# Side-chain changes at an antibody–antitoxin interface

The target is an antitoxin, and the binder is an antibody Fv. The site combines helical surface with adjoining loops and presents a mixture of aromatic, polar and charged side chains.

Target sequence: MNADDRIVIDAKILTGKPVIRGTRLAVEFVLDLLAQGWSEQQILEQYPGLTHEDILACLRYAAELLKSERVYPVGV

Starting design: VH: QVQLQESGAGLVKPSETLSLTCGVAGGSISGYRWSWIRQPPGKGLEWIGEIIIAGVTNYNPSLKSRVTISVDTSKSQFSLKLSSVTAADTAVYYCARINFDDVASPDLDYWGQGTLVTVSS VL: DIQMTQSPSILSASVGDRVTITCRASQSSYGMLAWYQQKPGKAPTLVIYQATTLQSGVPSRFSGTESGTEFTLTISSLQPDDFATYYCQQIMPPYATFGQGTKLEIK

Predicted structure:
């Protein structure tokens, strides 16, 4: 069971940004923490409602976007 | 229900260390995060920092070099030390519990009554 | 680092009025915002969490909204007990930031 079940898009949550199911935490926020050099352990300590699988789901979500991106809009 | 109470010296000399303890009664200290907040007289609230578990803390960047927050689970207490104080550190100091469950929107649901600490010669 | 701009600083109103207090975050808060009420000489008390959810025991005349980086606290019909100072706070570990506060006074 991978990314699609753990990542949800609901127009009522953060104007439809992808978030982790059961939370208001955006996928992009989690990725920003990783990009700042946070370890998975640091993220899970700061956000104890998250799991290892949630972090992996964020990474997989981003990876799938990159695999399909050739003309993906950068600006909106 | 859960009650928090600040304690410590109400008067601290400049350049010394401000030291406060928050006692936690009516609930577990484990499983929650704990925060210190201050309010200079007539001014707004300023977040000082939080402790998640022993050795894992987050501090306000403007105070980080002078702040230490620690927890003693055996005594159901957590503490604040603020070094090298000046008159600008005179404030009412509050301890608070951070409610941080499976919802990713933490808040401060229980507060102590606050204790005034004056920094004066 | 997150900046919170709260407005107005002082709000004069009468019992029965509808009032709105606004906080704006310098960057996306992802809905991690709470509202607190503080009466003189007392510790703050939680009013709204998750930007829009009323804390238990808070009267239904209080409500919160969220739109992008803008958050509001509205009191639909002021009661005497509501005259206090209100603070927003964004808690996005590892950081937390309070707004400057809004003093709600009797006109």
């Amino acid at each position: 069971m991978n990314a699609d079940d753990r990542i949800v898009i609901d127009a009522k949550i953060l104007t439809g940004k992808p978030v982790i199911r059961g939370t208001r935490l955006a996928v992009e926020f989690v990725l920003d923490l990783l990009a700042q050099g946070w370890s998975e352990q640091q993220i899970l300590e700061q956000y104890p409602g998250l799991t290892h699988e949630d972090i992996l789901a964020c990474l997989r979500y981003a990876a799938e976007l990159l695999k399909s991106e050739r003309v993906y809009p950068v600006g909106v | 229900q859960v009650q928090l109470q600040e304690s410590g010296a109400g008067l601290v000399k400049p350049s010394e260390t401000l030291s406060l303890t928050c006692g936690v009664a009516g609930g577990s200290i484990s499983g929650y995060r704990w925060s210190w907040i201050r309010q200079p007289p007539g001014k707004g609230l300023e977040w000082i920092g939080e402790i998640i578990i022993a050795g894992v803390t987050n501090y306000n960047p403007s105070l980080k070099s002078r702040v230490t927050i620690s927890v003693d689970t055996s005594k159901s207490q957590f503490s604040l030390k603020l070094s090298s104080v000046t008159a600008a550190d005179t404030a009412v100091y509050y301890c608070a519990r951070i409610n941080f469950d499976d919802v990713a929107s933490p808040d401060l649901d229980y507060w102590g009554q606050g204790t005034l600490v004056t920094v004066s010669s | 680092d997150i900046q919170m701009t709260q407005s107005p600083s002082i709000l004069s109103a009468s019992v029965g009025d509808r009032v709105t207090i606004t906080c704006r975050a310098s960057q996306s808060s992802y809905g991690m915002l709470a509202w607190y009420q503080q009466k003189p000489g007392k510790a703050p008390t939680l009013v709204i969490y998750q930007a829009t959810t009323l804390q238990s025991g808070v009267p239904s005349r209080f409500s919160g909204t969220e739109s992008g980086t803008e958050f509001t606290l509205t009191i639909s019909s002021l009661q005497p007990d509501d005259f206090a100072t209100y603070y927003c706070q964004q808690i996005m570990p590892p950081y937390a930031t309070f707004g400057q506060g809004t003093k709600l006074e009797i006109k």

All structures and binding outcomes here are computed, not measured. Residues are numbered sequentially along each chain, not by an antibody scheme.

At the start, heavy-chain Arg33 and Asn58 hydrogen-bond to target Gln46. The light-chain loops cover target Phe29, Trp38 and Tyr47, and light-chain Glu66 forms a salt bridge with target Arg24. Each step is compared with the baseline, the best design so far, and its changes are kept only if they improve on it.

## Around target Gln46 and Trp38

Step 1, heavy-chain R33T with D102G, is predicted to give a poorer binder than the baseline. In the heavy chain, Arg33 of CDR-H1 bonds to the backbone of target Gln46, while Asp102 of CDR-H3 only grazes target Gly22. Threonine may be too short to keep that bond, but the variant cannot be placed reliably.

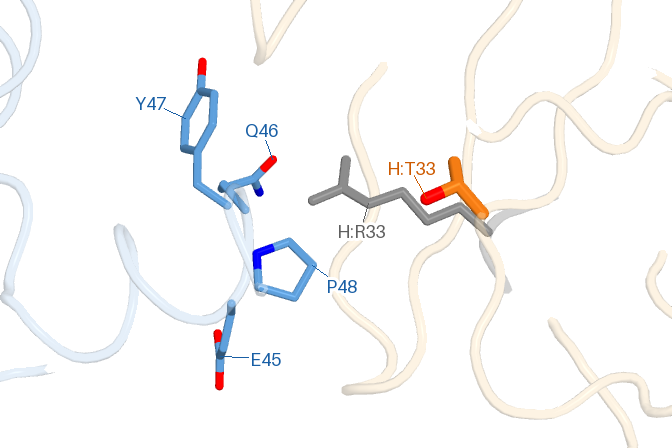
Heavy-chain R33T on the earlier pose, with the old side chain gray, the new one orange, and target Glu45 to Pro48 blue. Here and below, any dashes link polar atoms that lie close in one sampled model; the discussion ignores those that don't recur across predictions.

With heavy-chain N58D and light-chain P94E in step 2, predicted affinity falls sharply. The original residues bond to target Gln46 and rest on target Trp38, respectively. The new arrangement is uncertain, but aspartate lacks asparagine's hydrogen-bond donor, and glutamate plausibly suits an aromatic surface poorly.

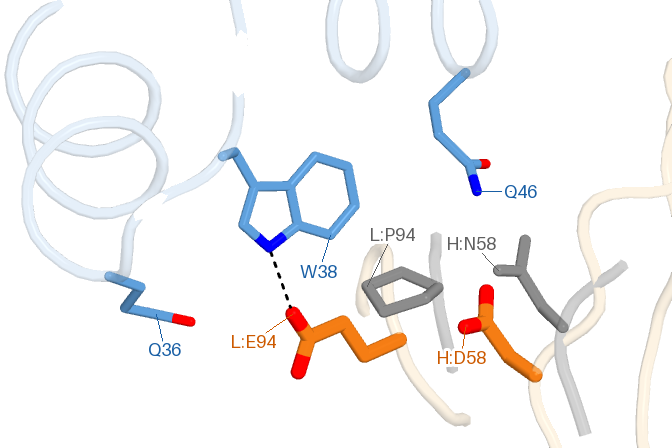
Heavy-chain N58D and light-chain P94E beside target Gln36, Trp38 and Gln46.

Given heavy-chain G55R in step 3, the Fv is predicted to bind better, and this variant becomes the baseline. Neither residue at this CDR-H2 position holds a steady target contact. Nearby, heavy-chain Ile52 gains packing on target Pro48, and heavy-chain Val56 on target Glu45. The heavy-chain Arg33 bond, the light-chain Glu66 salt bridge and the contact of heavy-chain Phe100 with target Tyr47 are lost. Replacing a flexible glycine may help indirectly by settling the loop.

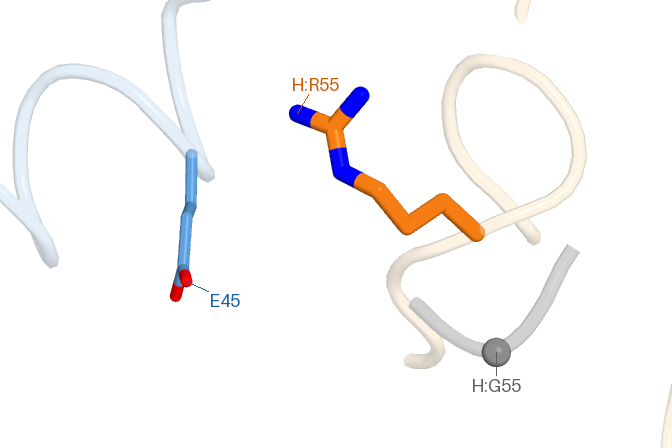
Heavy-chain G55R near target Glu45, with the old binder laid onto the new pose.

Step 4, heavy-chain I52V with S105N, is computed to be on par with the baseline and is not kept. Valine, a carbon smaller, gives up isoleucine's packing on target Gln46 and Pro48, and asparagine loses serine's faint touch on target Arg24. The heavy-chain Arg33 bond returns, perhaps compensating.

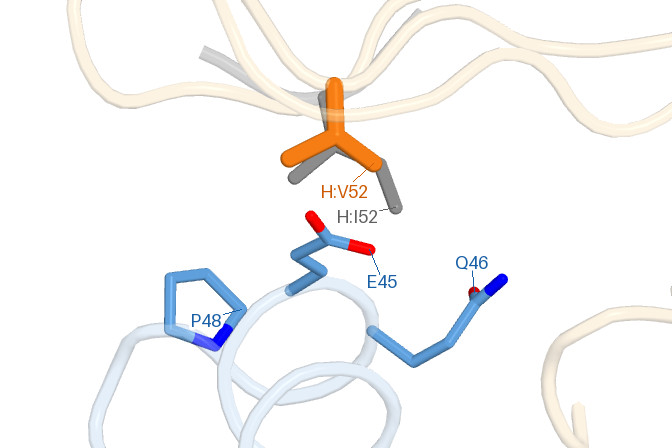
Heavy-chain I52V beside target Glu45, Gln46 and Pro48.

## The aromatic patch and its neighbours

As a result of heavy-chain N58T and light-chain P93F in step 5, much predicted affinity is lost. The changes remove the amide that bonds to target Gln46 and a CDR-L3 proline lying against target Gln46 and Tyr47. No dependable pose emerges, so crowding by the bulky phenylalanine is only a possibility.

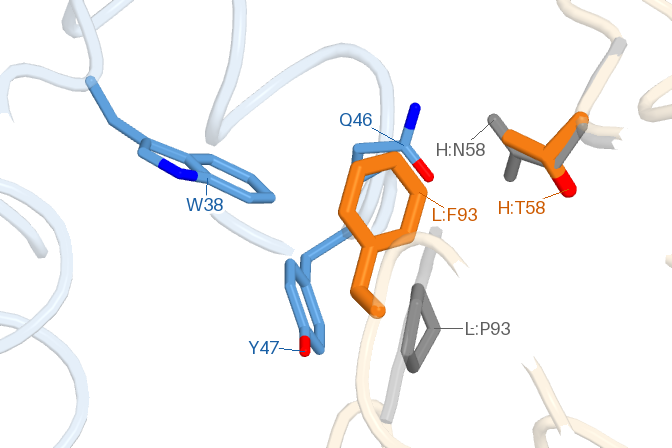
Light-chain P93F and heavy-chain N58T on the earlier pose, with target Trp38, Gln46 and Tyr47.

With light-chain P93L and P94Y in step 6, the Fv is expected to bind worse. Leucine leaves target Gln46 for Leu33 and Trp38 while keeping Tyr47, and tyrosine stays on target Trp38. Contact remains ample, so the cost may lie in losing the prolines' restraint on the loop.

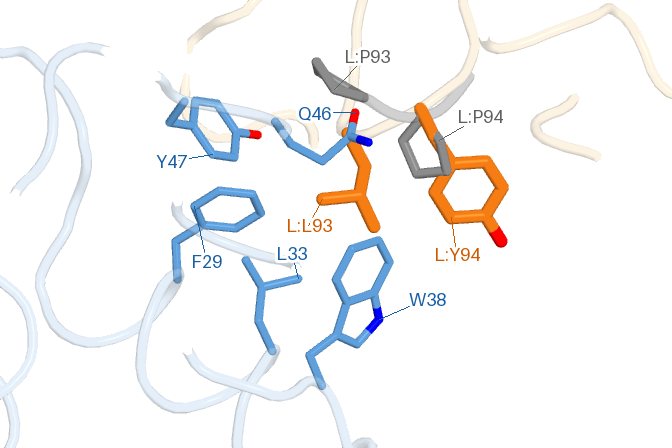
Light-chain P93L and P94Y among target Phe29, Leu33, Trp38, Gln46 and Tyr47.

Step 7, heavy-chain R33K with light-chain P93M, is predicted to yield a weaker binder. Lysine bonds to the backbone of target Gln46, which the baseline arginine only brushes. Methionine, however, trades proline's packing on target Gln46 and Tyr47 for Trp38, an exchange that may outweigh the bond.

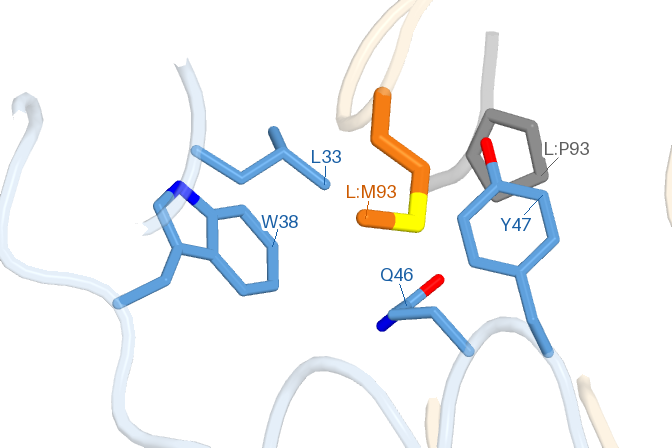
Light-chain P93M with target Leu33, Trp38, Gln46 and Tyr47.

After heavy-chain N58T and light-chain G31M in step 8, modelled affinity drops steeply. The amide partner of target Gln46 is again removed, and a long side chain replaces a glycine that skims target Leu14. The variant has no trustworthy placement, and the two effects cannot be separated.

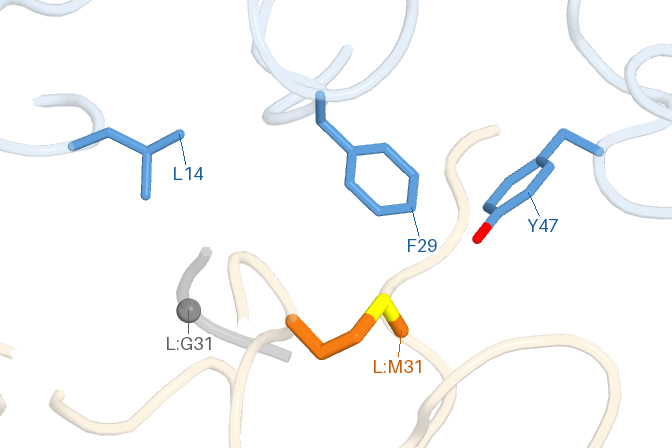
Light-chain G31M on the earlier pose, near target Leu14, Phe29 and Tyr47.

If given heavy-chain I52Y and light-chain P94S in step 9, the Fv is predicted to bind less well. Tyrosine retains target Pro48 but not Gln46, and heavy-chain Val56 leaves target Glu45. Serine still meets target Trp38. The larger ring may displace CDR-H2, or serine may loosen CDR-L3.

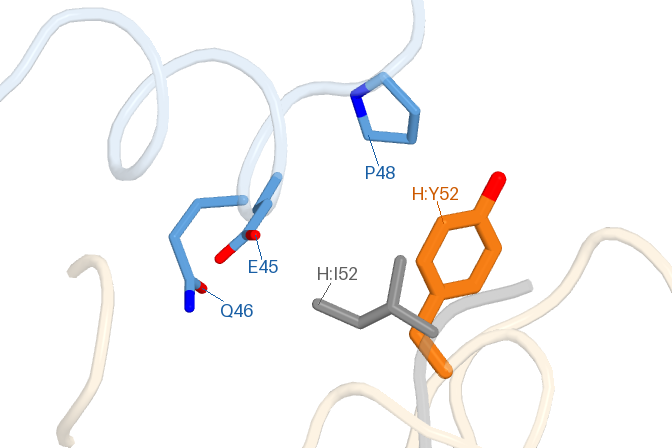
Heavy-chain I52Y beside target Glu45, Gln46 and Pro48.

Step 10, heavy-chain I52N with light-chain Y30H, is expected to be poorer than the baseline. There, the isoleucine covers target Gln46 and Pro48, while the tyrosine lies on target Ala26, Glu28 and Phe29 and bonds to Asp32. The more polar replacements may fill these places less well, although their pose is unresolved.

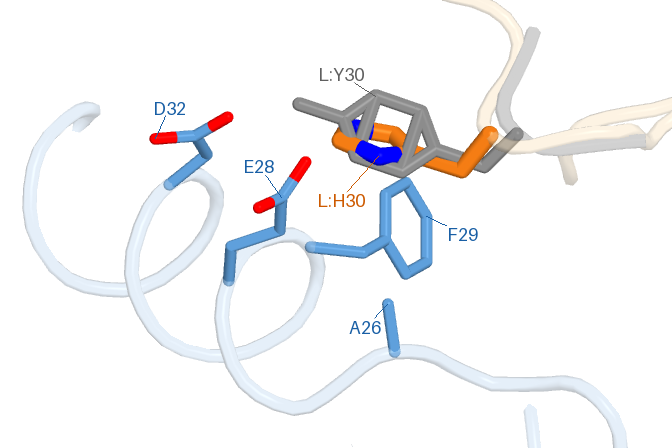
Light-chain Y30H with target Ala26, Glu28, Phe29 and Asp32.

## The Arg24 loop and the Glu45–Pro48 segment

Through light-chain T53P and P94K in step 11, predicted affinity is gained, and both enter the baseline. Lysine keeps proline's contact with target Trp38 and also reaches Gln46, plausibly through its long aliphatic stem. Light-chain position 53 has no steady contact before or after. The pose shifts: heavy-chain Asp101 engages target Arg24 and Leu25 and the heavy-chain Arg33 bond returns, while some other packing is lost. Neither change can be credited alone.

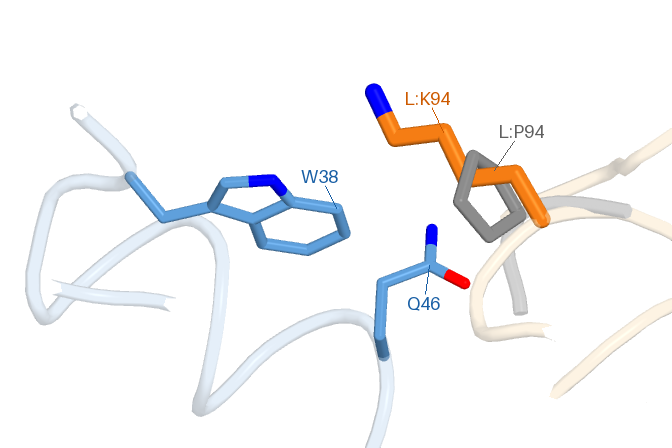
Light-chain P94K beside target Trp38 and Gln46.

Given light-chain Q50D and K94P in step 12, the Fv is expected to bind no differently, so the baseline stands. Aspartate replaces glutamine's bond to the backbone of target Arg24 with a salt bridge, but other bonds to that arginine disappear. The restored proline meets only target Trp38. Gains and losses appear to cancel.

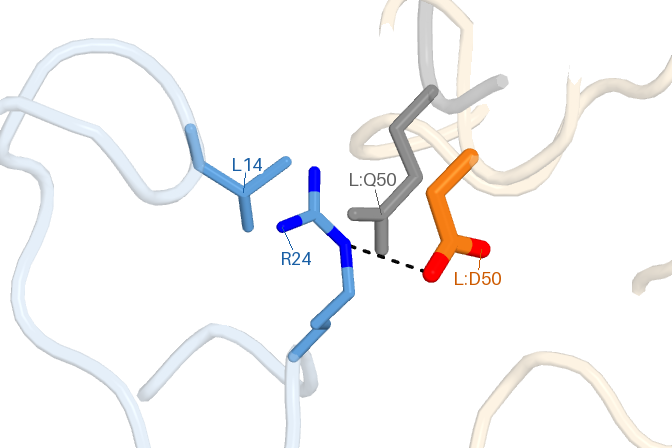
Light-chain Q50D with target Leu14 and Arg24.

Step 13, heavy-chain N58Y with V103T, is modelled as a far poorer binder. A large ring replaces the amide bonded to target Gln46, and a hydroxyl enters where valine packs along target Gly22, Thr23 and Arg24. Either could be disruptive, and no reliable pose distinguishes them.

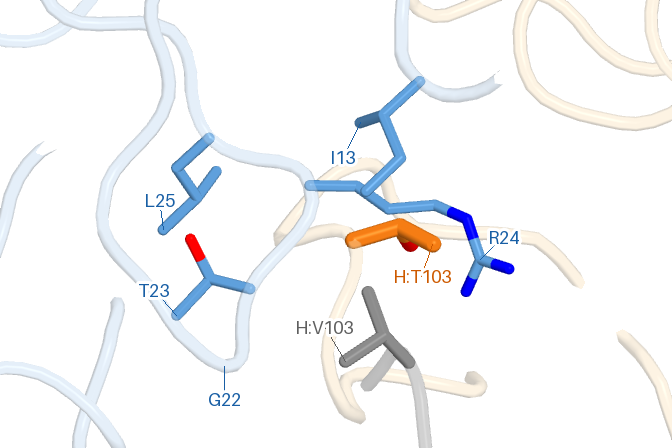
Heavy-chain V103T on the earlier pose, beside target Gly22 to Leu25.

With heavy-chain I53M and V56K in step 14, predicted affinity is neither gained nor lost, and neither change is kept. Methionine preserves isoleucine's nonpolar contact with target Pro48. Lysine merely grazes target Glu45, where valine packs, so the opposite charges yield no salt bridge.

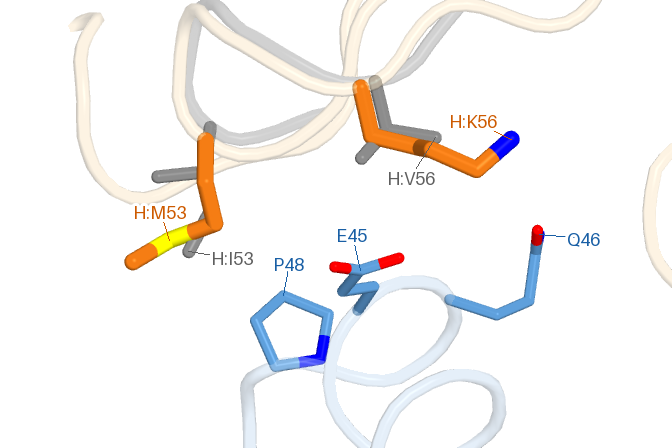
Heavy-chain I53M and V56K near target Glu45, Gln46 and Pro48.

If given heavy-chain I52L and V56T in step 15, the Fv is expected to bind worse. Leucine keeps target Gln46 but exchanges Pro48 for Glu45, to which threonine now hydrogen-bonds. The pose shifts, and heavy-chain Asp101 and Asp102 lose their bonds to target Arg24, which new packing elsewhere apparently fails to offset.

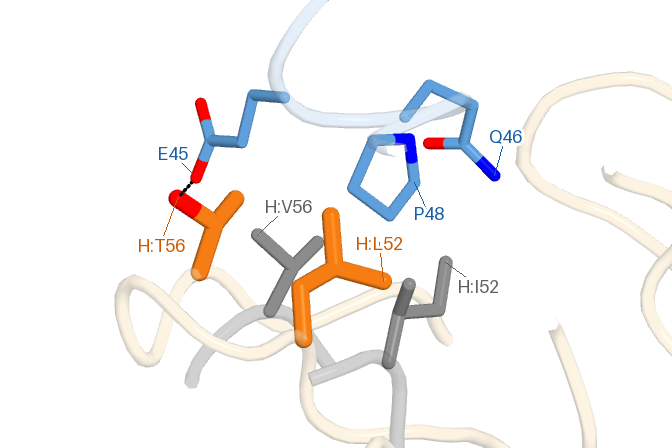
Heavy-chain I52L and V56T near target Glu45, Gln46 and Pro48.

## Behind the contact surface

Step 16, heavy-chain I98S with light-chain S29I, is predicted to produce a far better binder and sets a new baseline. Neither position steadily touches the target before or after, so direct contacts do not explain the gain. The pose shifts, and target Arg24 gains contacts with light-chain Gln50, Thr52 and Pro53 while losing bonds to heavy-chain Asp101 and Asp102. One or both changes may reshape the loops from within.

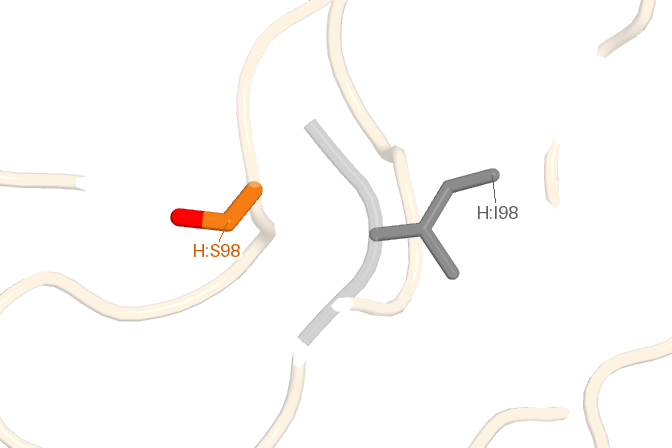
Heavy-chain I98S, with no target residue close enough to draw.

Light-chain I91L in step 17 leaves expected affinity about the same and is not kept. Neither isomer makes steady contact with the target, and their similar bulk probably supports CDR-L3 equally well.

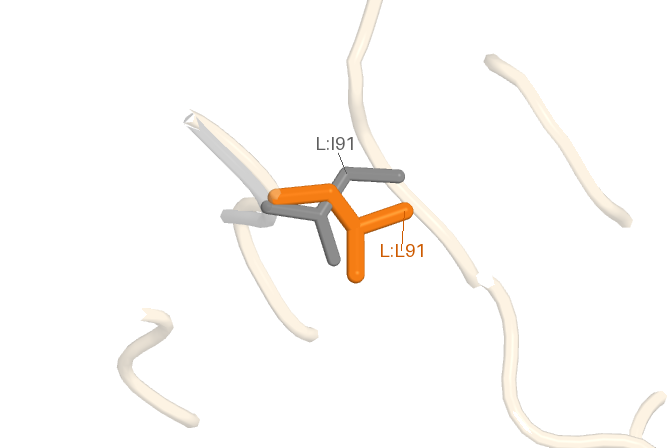
Light-chain I91L, with no target residue within drawing range.

## The interface as a whole

The best design comes from step 16 and is predicted to bind far better than the start, with a confidently modelled interface. It carries heavy-chain G55R and I98S and light-chain S29I, T53P and P94K.

Final design: VH: QVQLQESGAGLVKPSETLSLTCGVAGGSISGYRWSWIRQPPGKGLEWIGEIIIARVTNYNPSLKSRVTISVDTSKSQFSLKLSSVTAADTAVYYCARSNFDDVASPDLDYWGQGTLVTVSS VL: DIQMTQSPSILSASVGDRVTITCRASQSIYGMLAWYQQKPGKAPTLVIYQATPLQSGVPSRFSGTESGTEFTLTISSLQPDDFATYYCQQIMPKYATFGQGTKLEIK

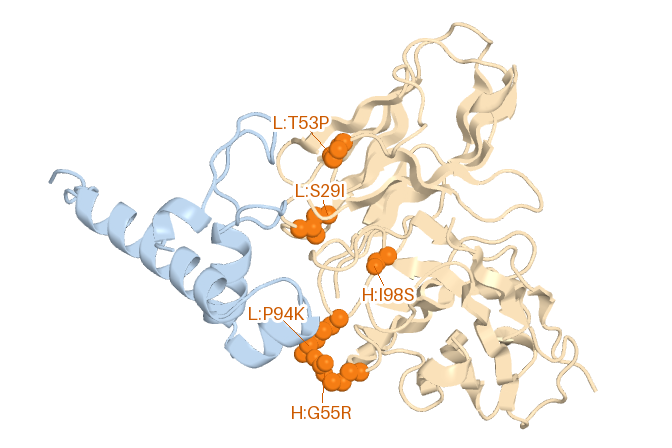
The final complex, with the target pale blue, the binder pale orange and side chains that differ from the start as orange spheres.

The predictions favor hydrogen-bond partners for target Gln46, supplied by heavy-chain Arg33 and Asn58. Every variant lacking that asparagine fares far worse, although each carries a second change. Near target Pro48 they favor a β-branched nonpolar residue at heavy-chain 52, while heavy-chain 53 appears to accept methionine as well as isoleucine.

The target's Phe29, Trp38 and Tyr47 are best met by light-chain Tyr30, Met32, Met92 and a compact Pro93, with lysine or proline at light-chain 94. Along the target's Arg24 loop, the preferred model combines small nonpolar heavy-chain Val103 and Ala104 with hydrogen bonds from light-chain Gln50 and Thr52 and packing from light-chain Pro53.

Away from direct contact, the predictions favor heavy-chain Arg55 and the pairing of heavy-chain Ser98 with light-chain Ile29. They argue against replacing heavy-chain Asn58, enlarging light-chain Pro93, or assuming that an added hydrogen bond or salt bridge repays the contacts it displaces.